Client: My starting design is a nanobody against an SseB family protein from Rhodanobacteraceae, possibly a single domain of it. How does it sit?

The target: MELLGFDPENELERDIARAKEGKLSVEDLLKRIAESQVYVSSREEVKQDGSGFDPLLVGEPGSPLVAAFSSLSRPGLHRKMAEYVLQIKGRDFFRRLPPGYGVAVNPGYIAQLIISADAISGLKGV

The nanobody: QVQLQESGGGLVQAGGSLRLSCTVSGRTFRFYPMGWFRQAAGKGREFVAAMVWAVGSTYHTDSVKGRFTISKDSAKNTMYLQMNSLKPEDTAVYYCAHVGPLRIGGPNEGGINWGQGTQVTVSS

Computed backbone of the complex, before any changes:
């Protein structure tokens, strides 16, 4: 199925499109996200030591999802809810997530994808 | 599961206007994209417009920019497509859609949830 209304801006976003079209496995996509730069919205400025990180949470109570984005331009969709952006390698981001937290990549875009907490835990062992 | 019901289609003269409505029921996530697609006779479905429900951001395909406007009324759980300056080329069945996410490590919520469609016919 073609990715409508979302023009890829980088290789990660092209990989997301391939995965939605069935041309890249979701397991391979997760590895590519882990190796890519991701952009995580924060309600407070994030300092060099990581302090101040206050991520935008989406999802339902009891099933928390941290909002992350595949390019620098994408967090602007949600600027009213979180003004700051942390650029971080996906693997480093995943390592710092609390147990039981998943990730919503590109929430609000057609290119949206959900990564379960279990999938993140499996990747940490790699 | 999301349930989608379209209304507002009909026959209109070229240059005229119509407003389509899509009433949304069931469990919806405020960050999932919703929008409008259309299918002309003998063609595939094509994207028309979409919005992010919670923040109201919108996207339109180039052929309808400036003529069509997507909007919402949160109190009525209703998304609208205002279609102005209609052309015969806009004749199609219009579908309301909810686009489910790709999932990694969880149950797949499926792809696109469609309404039943509403016919728009633009006469010369």
């Amino acid at each position: 199925m073609e990715l409508l209304g979302f023009d890829p801006e980088n290789e990660l976003e092209r990989d997301i499109a391939r995965a939605k079209e069935g041309k890249l496995s979701v397991e391979d996509l997760l590895k590519r996200i882990a190796e890519s730069q991701v952009y995580v919205s924060s309600r407070e400025e994030v300092k060099q030591d990581g302090s101040g990180f206050d991520p935008l949470l989406v999802g339902e109570p009891g099933s928390p999802l941290v909002a992350a984005f595949s390019s620098l331009s994408r967090p602007g969709l949600h600027r009213k809810m979180a003004e700051y952006v942390l650029q971080i390698k996906g693997r480093d981001f995943f390592r710092r997530l609390p147990p039981g937290y998943g990730v919503a990549v590109n929430p609000g875009y057609i290119a949206q994808l959900i990564i379960s907490a279990d999938a993140i835990s499996g990747l940490k062992g790699v | 599961q999301v349930q989608l019901q379209e209304s507002g289609g009909g026959l209109v003269q070229a240059g005229g206007s119509l407003r389509l409505s899509c009433t949304v029921s069931g469990r919806t996530f405020r960050f999932y994209p919703m929008g409008w697609f259309r299918q002309a006779a003998g063609k595939g479905r094509e994207f028309v417009a979409a919005m992010v429900w919670a923040v109201g951001s919108t996207y339109h395909t180039d052929s309808v920019k400036g003529r069509f406007t997507i909007s919402k009324d949160s109190a009525k759980n209703t998304m609208y497509l205002q279609m102005n300056s209609l052309k015969p080329e806009d004749t199609a069945v219009y579908y309301c859609a909810h686009v489910g996410p790709l999932r990694i490590g969880g149950p797949n919520e499926g792809g696109i949830n469609w309404g039943q469609g509403t016919q728009v016919t633009v006469s010369s």

Consultant: Every structure and effect here is computed by a prediction model, not measured. Numbering is sequential along each chain, with no antibody scheme.

The binder's CDR3 runs along the target strand from Leu113 to Ile115, with Leu102 and Ile104 making backbone hydrogen bonds and reaching toward a target helix. In CDR1, Phe31 rests against target Val58, His78 and Pro107, while Val55 in CDR2 touches target Leu77. This design is our first template, meaning the best so far, from which each mutant is made and against which it is judged.

Client: What does Asn108 to Ser do in the binder's CDR3?

Consultant: Asn108 has no stable contact with the target, and the prediction is essentially unchanged. Serine makes none either, which probably explains the tolerance, although binder Pro33 and Val55 lose contacts. The template stays.

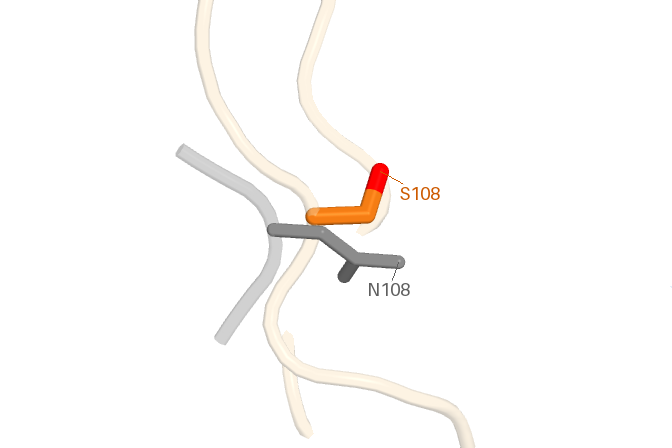
Asn108 to Ser, with the old side chain gray and the new one orange; target residues, blue in these close-ups, are too distant to appear. Dashes in these pictures mark polar contacts in a single prediction; the text counts only contacts that most of the models share.

Client: And Tyr59 to Arg, Leu102 to Val and Gly106 to Asn together?

Consultant: Tyr59 grazes target Gly5, and Gly106 grazes target Ser116. Leu102 packs against target Ala19, Val26 and Leu113, and its backbone bonds to Gln112 and Ile114. This mutant comes out behind in the prediction. The model cannot place it reliably, so the responsible substitution is unclear.

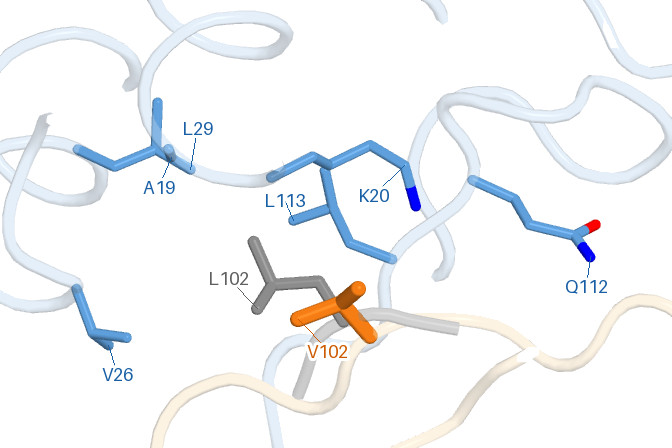
Leu102 to Val, with target Ala19, Val26 and Leu113 among its neighbours.

Client: What about Leu102 to Asn alone?

Consultant: That replaces the same leucine, lying against target Ala19, Val26 and Leu113. The modelled interaction is about as strong as before. Asparagine loses that packing and the bond to target Gln112 but keeps the backbone bond to Ile114, while binder Val99 picks up a bond to Gln112. The backbone may matter more here than the hydrophobic side chain. We keep the template.

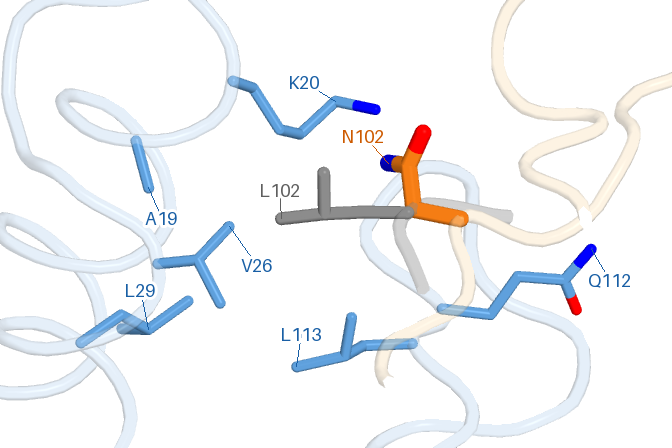
Leu102 to Asn, near target Val26, Gln112 and Leu113.

Client: How does Ile112 to Thr fare?

Consultant: The binder's Ile112 touches target Met1. The predicted effect is neutral. Threonine drops that contact, suggesting that the target's chain end contributes little. The substitution is not carried forward.

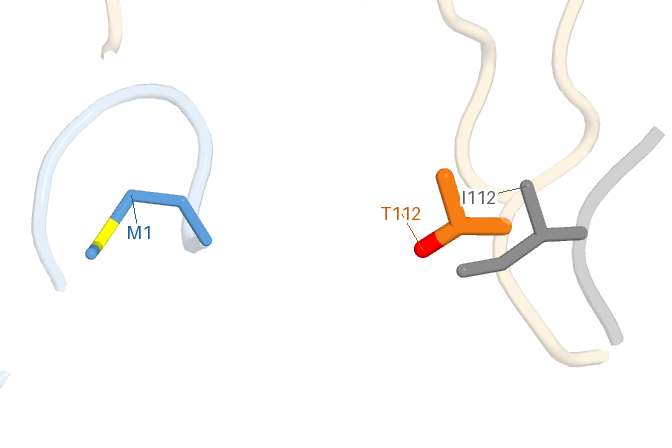
Ile112 to Thr beside target Met1.

Client: Suppose we combine Pro101 to Met, Leu102 to Ile and Ile104 to Val?

Consultant: All three line the target strand. Pro101 contacts target Gln112 and Ile114, and Leu102 sits as before. Ile104 nestles among target Leu29, Leu30, Leu113 and Ile115, with backbone bonds to Ile114 and Ser116. By the model, this mutant is less likely to bind, and no dependable pose emerges. All three stay hydrophobic, so I suspect shape matters, though no single substitution can be blamed.

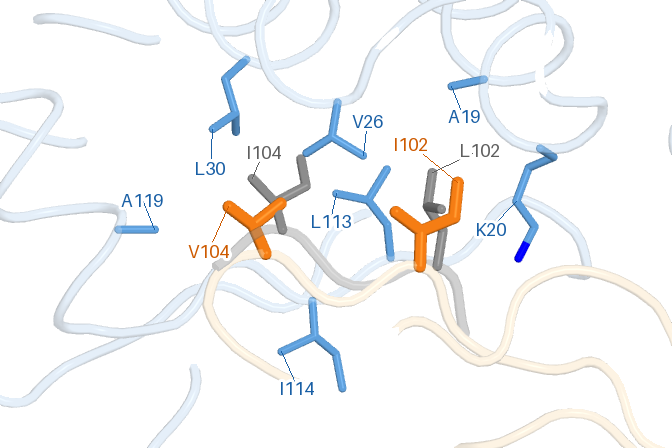
Ile104 to Val and Leu102 to Ile, near target Val26, Leu30, Leu113 and Ile114.

Client: What happens with Met34 to Ile, Val55 to Thr and Arg103 to Ile?

Consultant: Met34 has no lasting target contact, Val55 touches target Leu77, and Arg103 lies on target Ile114. The predicted effect is positive, and this becomes the template.

Ile34 still makes no contact. Thr55 now meets target Met81, and binder Ser57 packs against target Leu77 and hydrogen-bonds to its backbone. Ile103 keeps the contact with target Ile114, plausibly a better match for that nonpolar side chain than a charged arginine. The credit belongs to the three as a group.

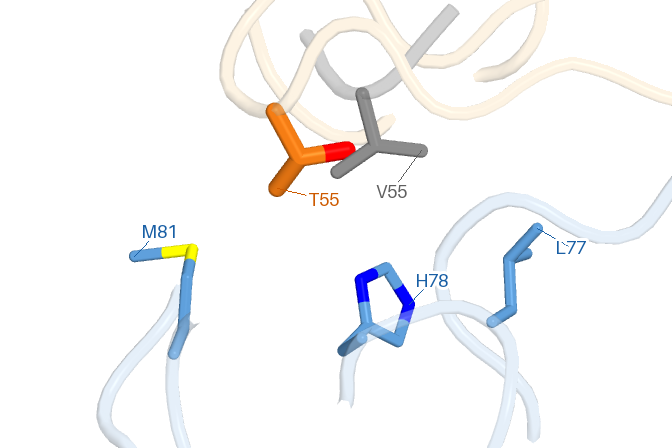
Val55 to Thr beside target Leu77, His78 and Met81.

Client: How about Arg30 to Asn, Phe31 to Val and Ile104 to Leu?

Consultant: Arg30 brushes target Gly59 and Glu60. Phe31 now contacts target Val58, His78 and Met81, with a backbone bond to Gly108, and Ile104 fills its hydrophobic pocket by target Leu30 and Ile115. The modelled interaction gets much weaker, with no trustworthy placement. Shrinking one apparent anchor while reshaping another may be too much, but their shares cannot be separated.

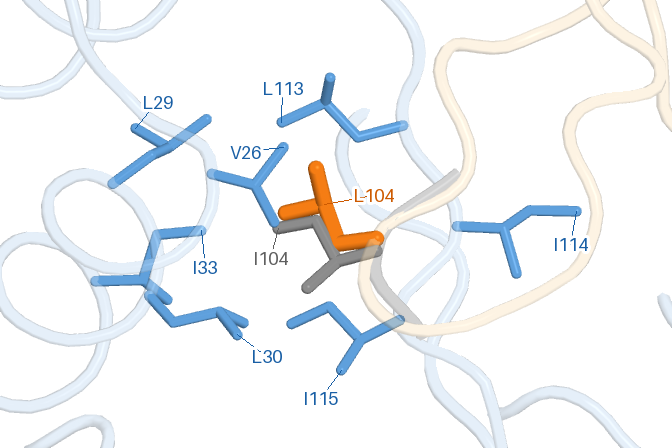
Ile104 to Leu among target Leu29, Leu30, Leu113 and Ile115.

Client: And Pro33 to Val, Val99 to Tyr and Ile103 to Ser?

Consultant: Pro33 covers target Gly108, Tyr109, Ile110 and Gln112. Val99 touches target Ile110 and bonds to Gln112, while Ile103 rests on target Ile114. The predicted effect is negative.

Val33 retains only target Ile110, Tyr99 touches Met1 and Ile110, and Ser103 hardly reaches Ile114. Binder Phe31 loses target Met81 and its bond to Gly108. CDR1 seems to shift, and the contacts it gains elsewhere apparently do not compensate.

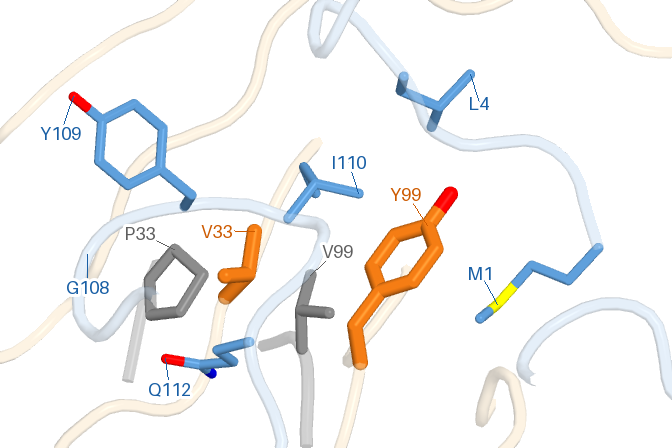
Pro33 to Val and Val99 to Tyr, near target Met1, Gly108, Ile110 and Gln112.

Client: What of Ile103 to Arg, Gly106 to Ser and Asn108 to Ser?

Consultant: Ile103 lies on target Ile114, Gly106 skims target Ser116, and Asn108 is free. The mutant falls behind the template in the prediction. Arginine still touches Ile114 and neither serine holds a contact, but binder Val52 and Ser57 let go of target Leu77. This fits a preference for isoleucine at 103, although losing the flexible glycine could also matter.

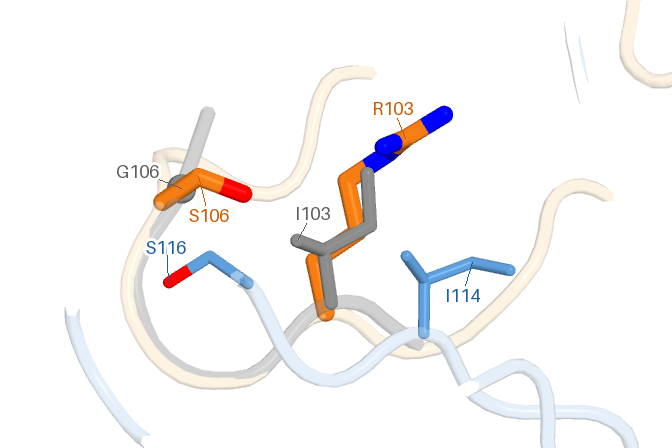
Ile103 to Arg and Gly106 to Ser, beside target Ile114 and Ser116.

Client: Does Phe31 to Tyr change anything?

Consultant: Phe31 sits against target Val58, His78 and Met81. By the model, the tyrosine version is less likely to bind. It keeps the first two contacts and the backbone bond to target Gly108, but loses Met81. The added hydroxyl probably fits poorly in this largely nonpolar site.

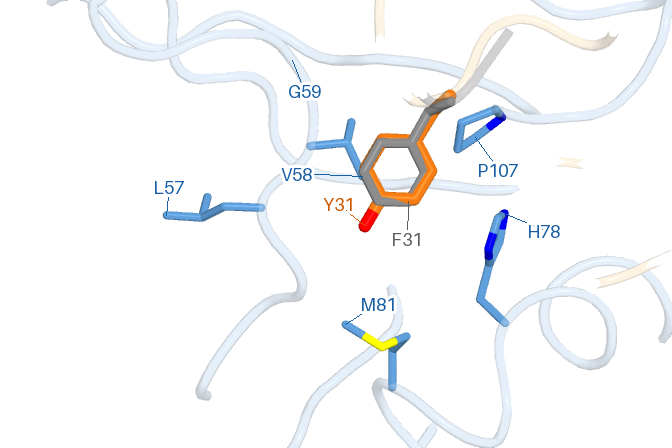
Phe31 to Tyr, near target Val58, His78, Met81 and Pro107.

Client: What does Gly100 to Phe do?

Consultant: Gly100, in CDR3, only grazes target Lys20 and Gln112. The mutant comes out far ahead in the prediction and becomes the template. The contacts do not explain this: phenylalanine has no consistent target partner, and binder Leu102 loses its bond to target Gln112. Replacing glycine might steady the loop, or the ring might pack within the nanobody, but both are conjecture.

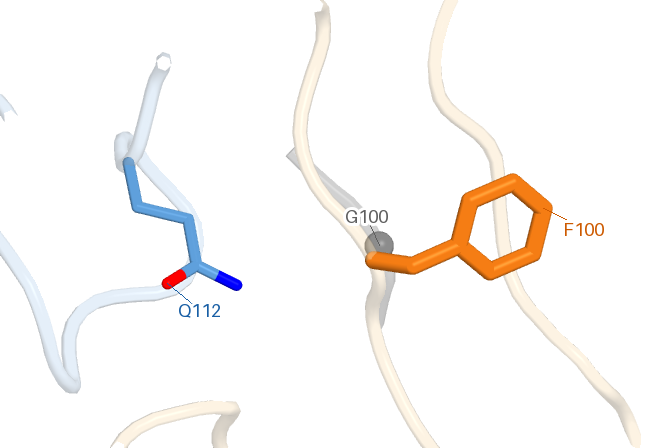
Gly100 to Phe beside target Gln112.

Client: And Pro33 to Ala, Pro101 to Arg and Gly105 to His?

Consultant: Pro33 contacts target Gly108, Tyr109 and Ile110, and Pro101 contacts target Gln112, Leu113 and Ile114. The backbone of Gly105 bonds to target Ser116. The predicted effect is strongly negative, and the pose becomes uncertain. Proline and glycine both influence backbone shape, so any of these could disturb the loops.

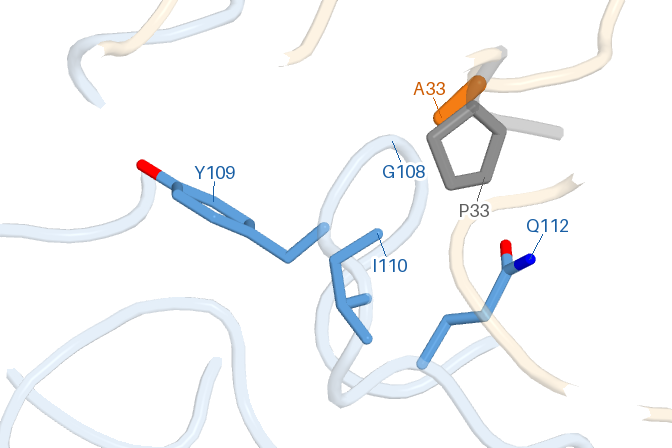
Pro33 to Ala, overlaid on the template's pose, near target Gly108, Tyr109, Ile110 and Gln112.

Client: What about Ala54 to Ser, Ile103 to Ser and Gly111 to Leu?

Consultant: Of these, only Ile103 steadily touches the target, at Ile114. The mutant lands far behind in the prediction. Ser103 barely reaches Ile114, the other two remain out of contact, and binder Tyr59 loses target Gly108. Lost hydrophobic cover is a plausible cause, as in the earlier Ser103 mutant, but neither isolates it.

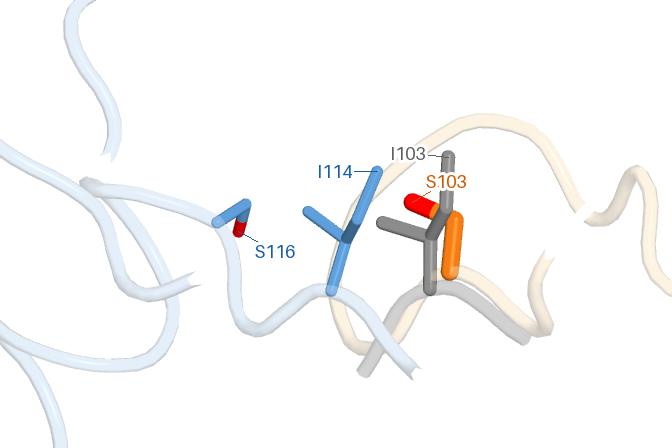
Ile103 to Ser beside target Ile114 and Ser116.

Client: How does Ser57 to Asp behave?

Consultant: Ser57, in CDR2, packs against target Leu77 and hydrogen-bonds to its backbone. The modelled interaction weakens sharply, leaving no reliable pose. Serine's hydroxyl may donate that bond, which a charged aspartate cannot do, and burying a charge beside leucine is probably costly.

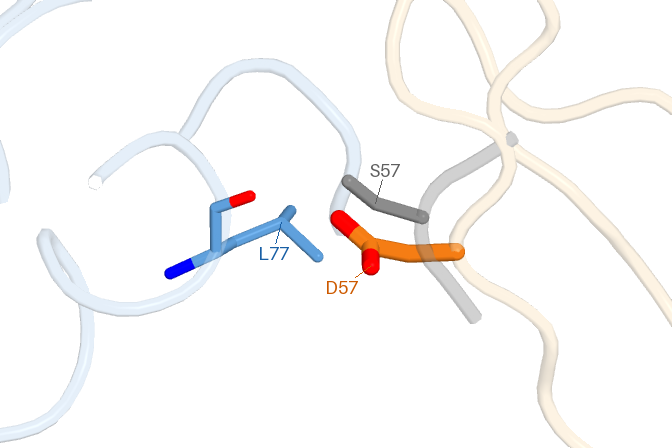
Ser57 to Asp beside target Leu77.

Client: And Pro101 to Thr?

Consultant: Pro101 lies along target Gln112, Leu113 and Ile114. The mutant is much less likely to bind, by the model. Yet threonine keeps all three contacts and adds a hydrogen bond to Gln112, while binder Phe29 replaces Tyr32 against target Ile114. Contacts alone do not account for the drop; proline's ring may hold CDR3 in shape.

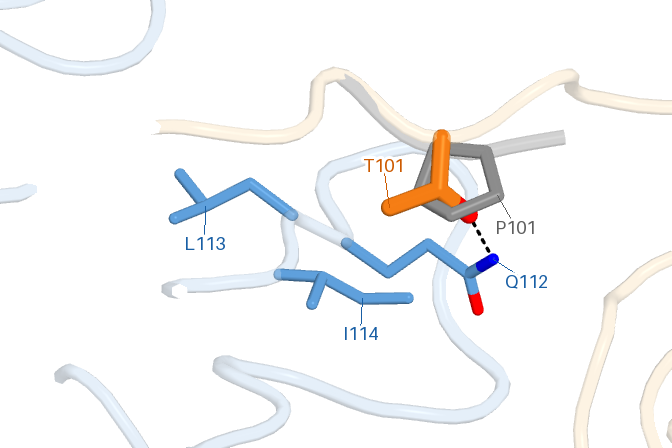
Pro101 to Thr against target Gln112, Leu113 and Ile114.

Client: What about Pro101 to Asp?

Consultant: This replaces the same proline along target Gln112 to Ile114, and the predicted effect is large and negative. Aspartate also hydrogen-bonds to Gln112 but packs only against Ile114, and binder Phe47 and Tyr59 lose contacts with target Ile110 and Gly108. Both polar replacements suggest that a new hydrogen bond cannot make up for proline's rigid, nonpolar ring.

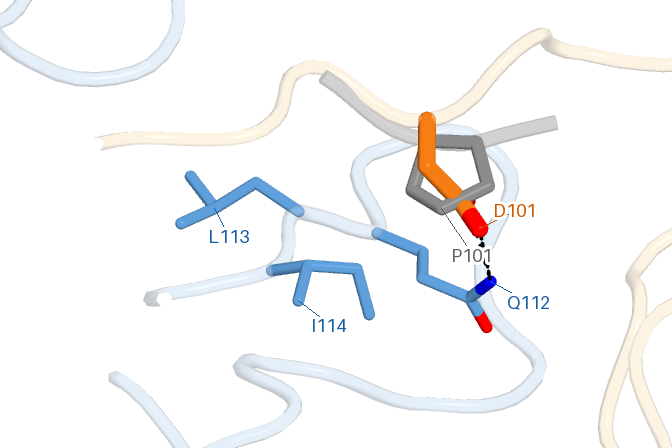
Pro101 to Asp against target Gln112, Leu113 and Ile114.

Client: Which design is best overall?

Consultant: The one carrying Met34 to Ile, Val55 to Thr, Arg103 to Ile and Gly100 to Phe. It is far ahead of the start in the prediction, though its modelled interface is only moderately confident.

Its sequence: QVQLQESGGGLVQAGGSLRLSCTVSGRTFRFYPIGWFRQAAGKGREFVAAMVWATGSTYHTDSVKGRFTISKDSAKNTMYLQMNSLKPEDTAVYYCAHVFPLIIGGPNEGGINWGQGTQVTVSS

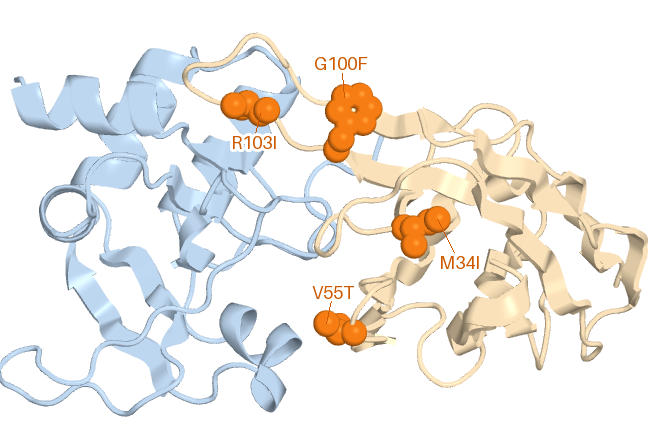
The final complex, with the target pale blue, the binder pale orange and the side chains that differ from the start as orange spheres.

Client: So what does this target want from a binder?

Consultant: The predictions favor a CDR3 whose backbone pairs with target Ile114 and Ser116, with proline at binder position 101 and, for reasons the contacts leave open, phenylalanine at 100. Isoleucines at 103 and 104 appear to suit target Ile114 and the pocket by Leu30 and Ile115, though the evidence comes from combined substitutions.

They also favor the binder's Phe31 against target Val58, His78 and Met81, and a small, uncharged Ser57 at target Leu77. More tentatively, keep Pro33 over target Gly108 to Ile110. Binder positions 102, 108 and 112 each tolerate a polar substitution in the starting design.

By the model, avoid tyrosine at 31, aspartate at 57, and threonine or aspartate at 101, and be wary of changing several contact residues at once.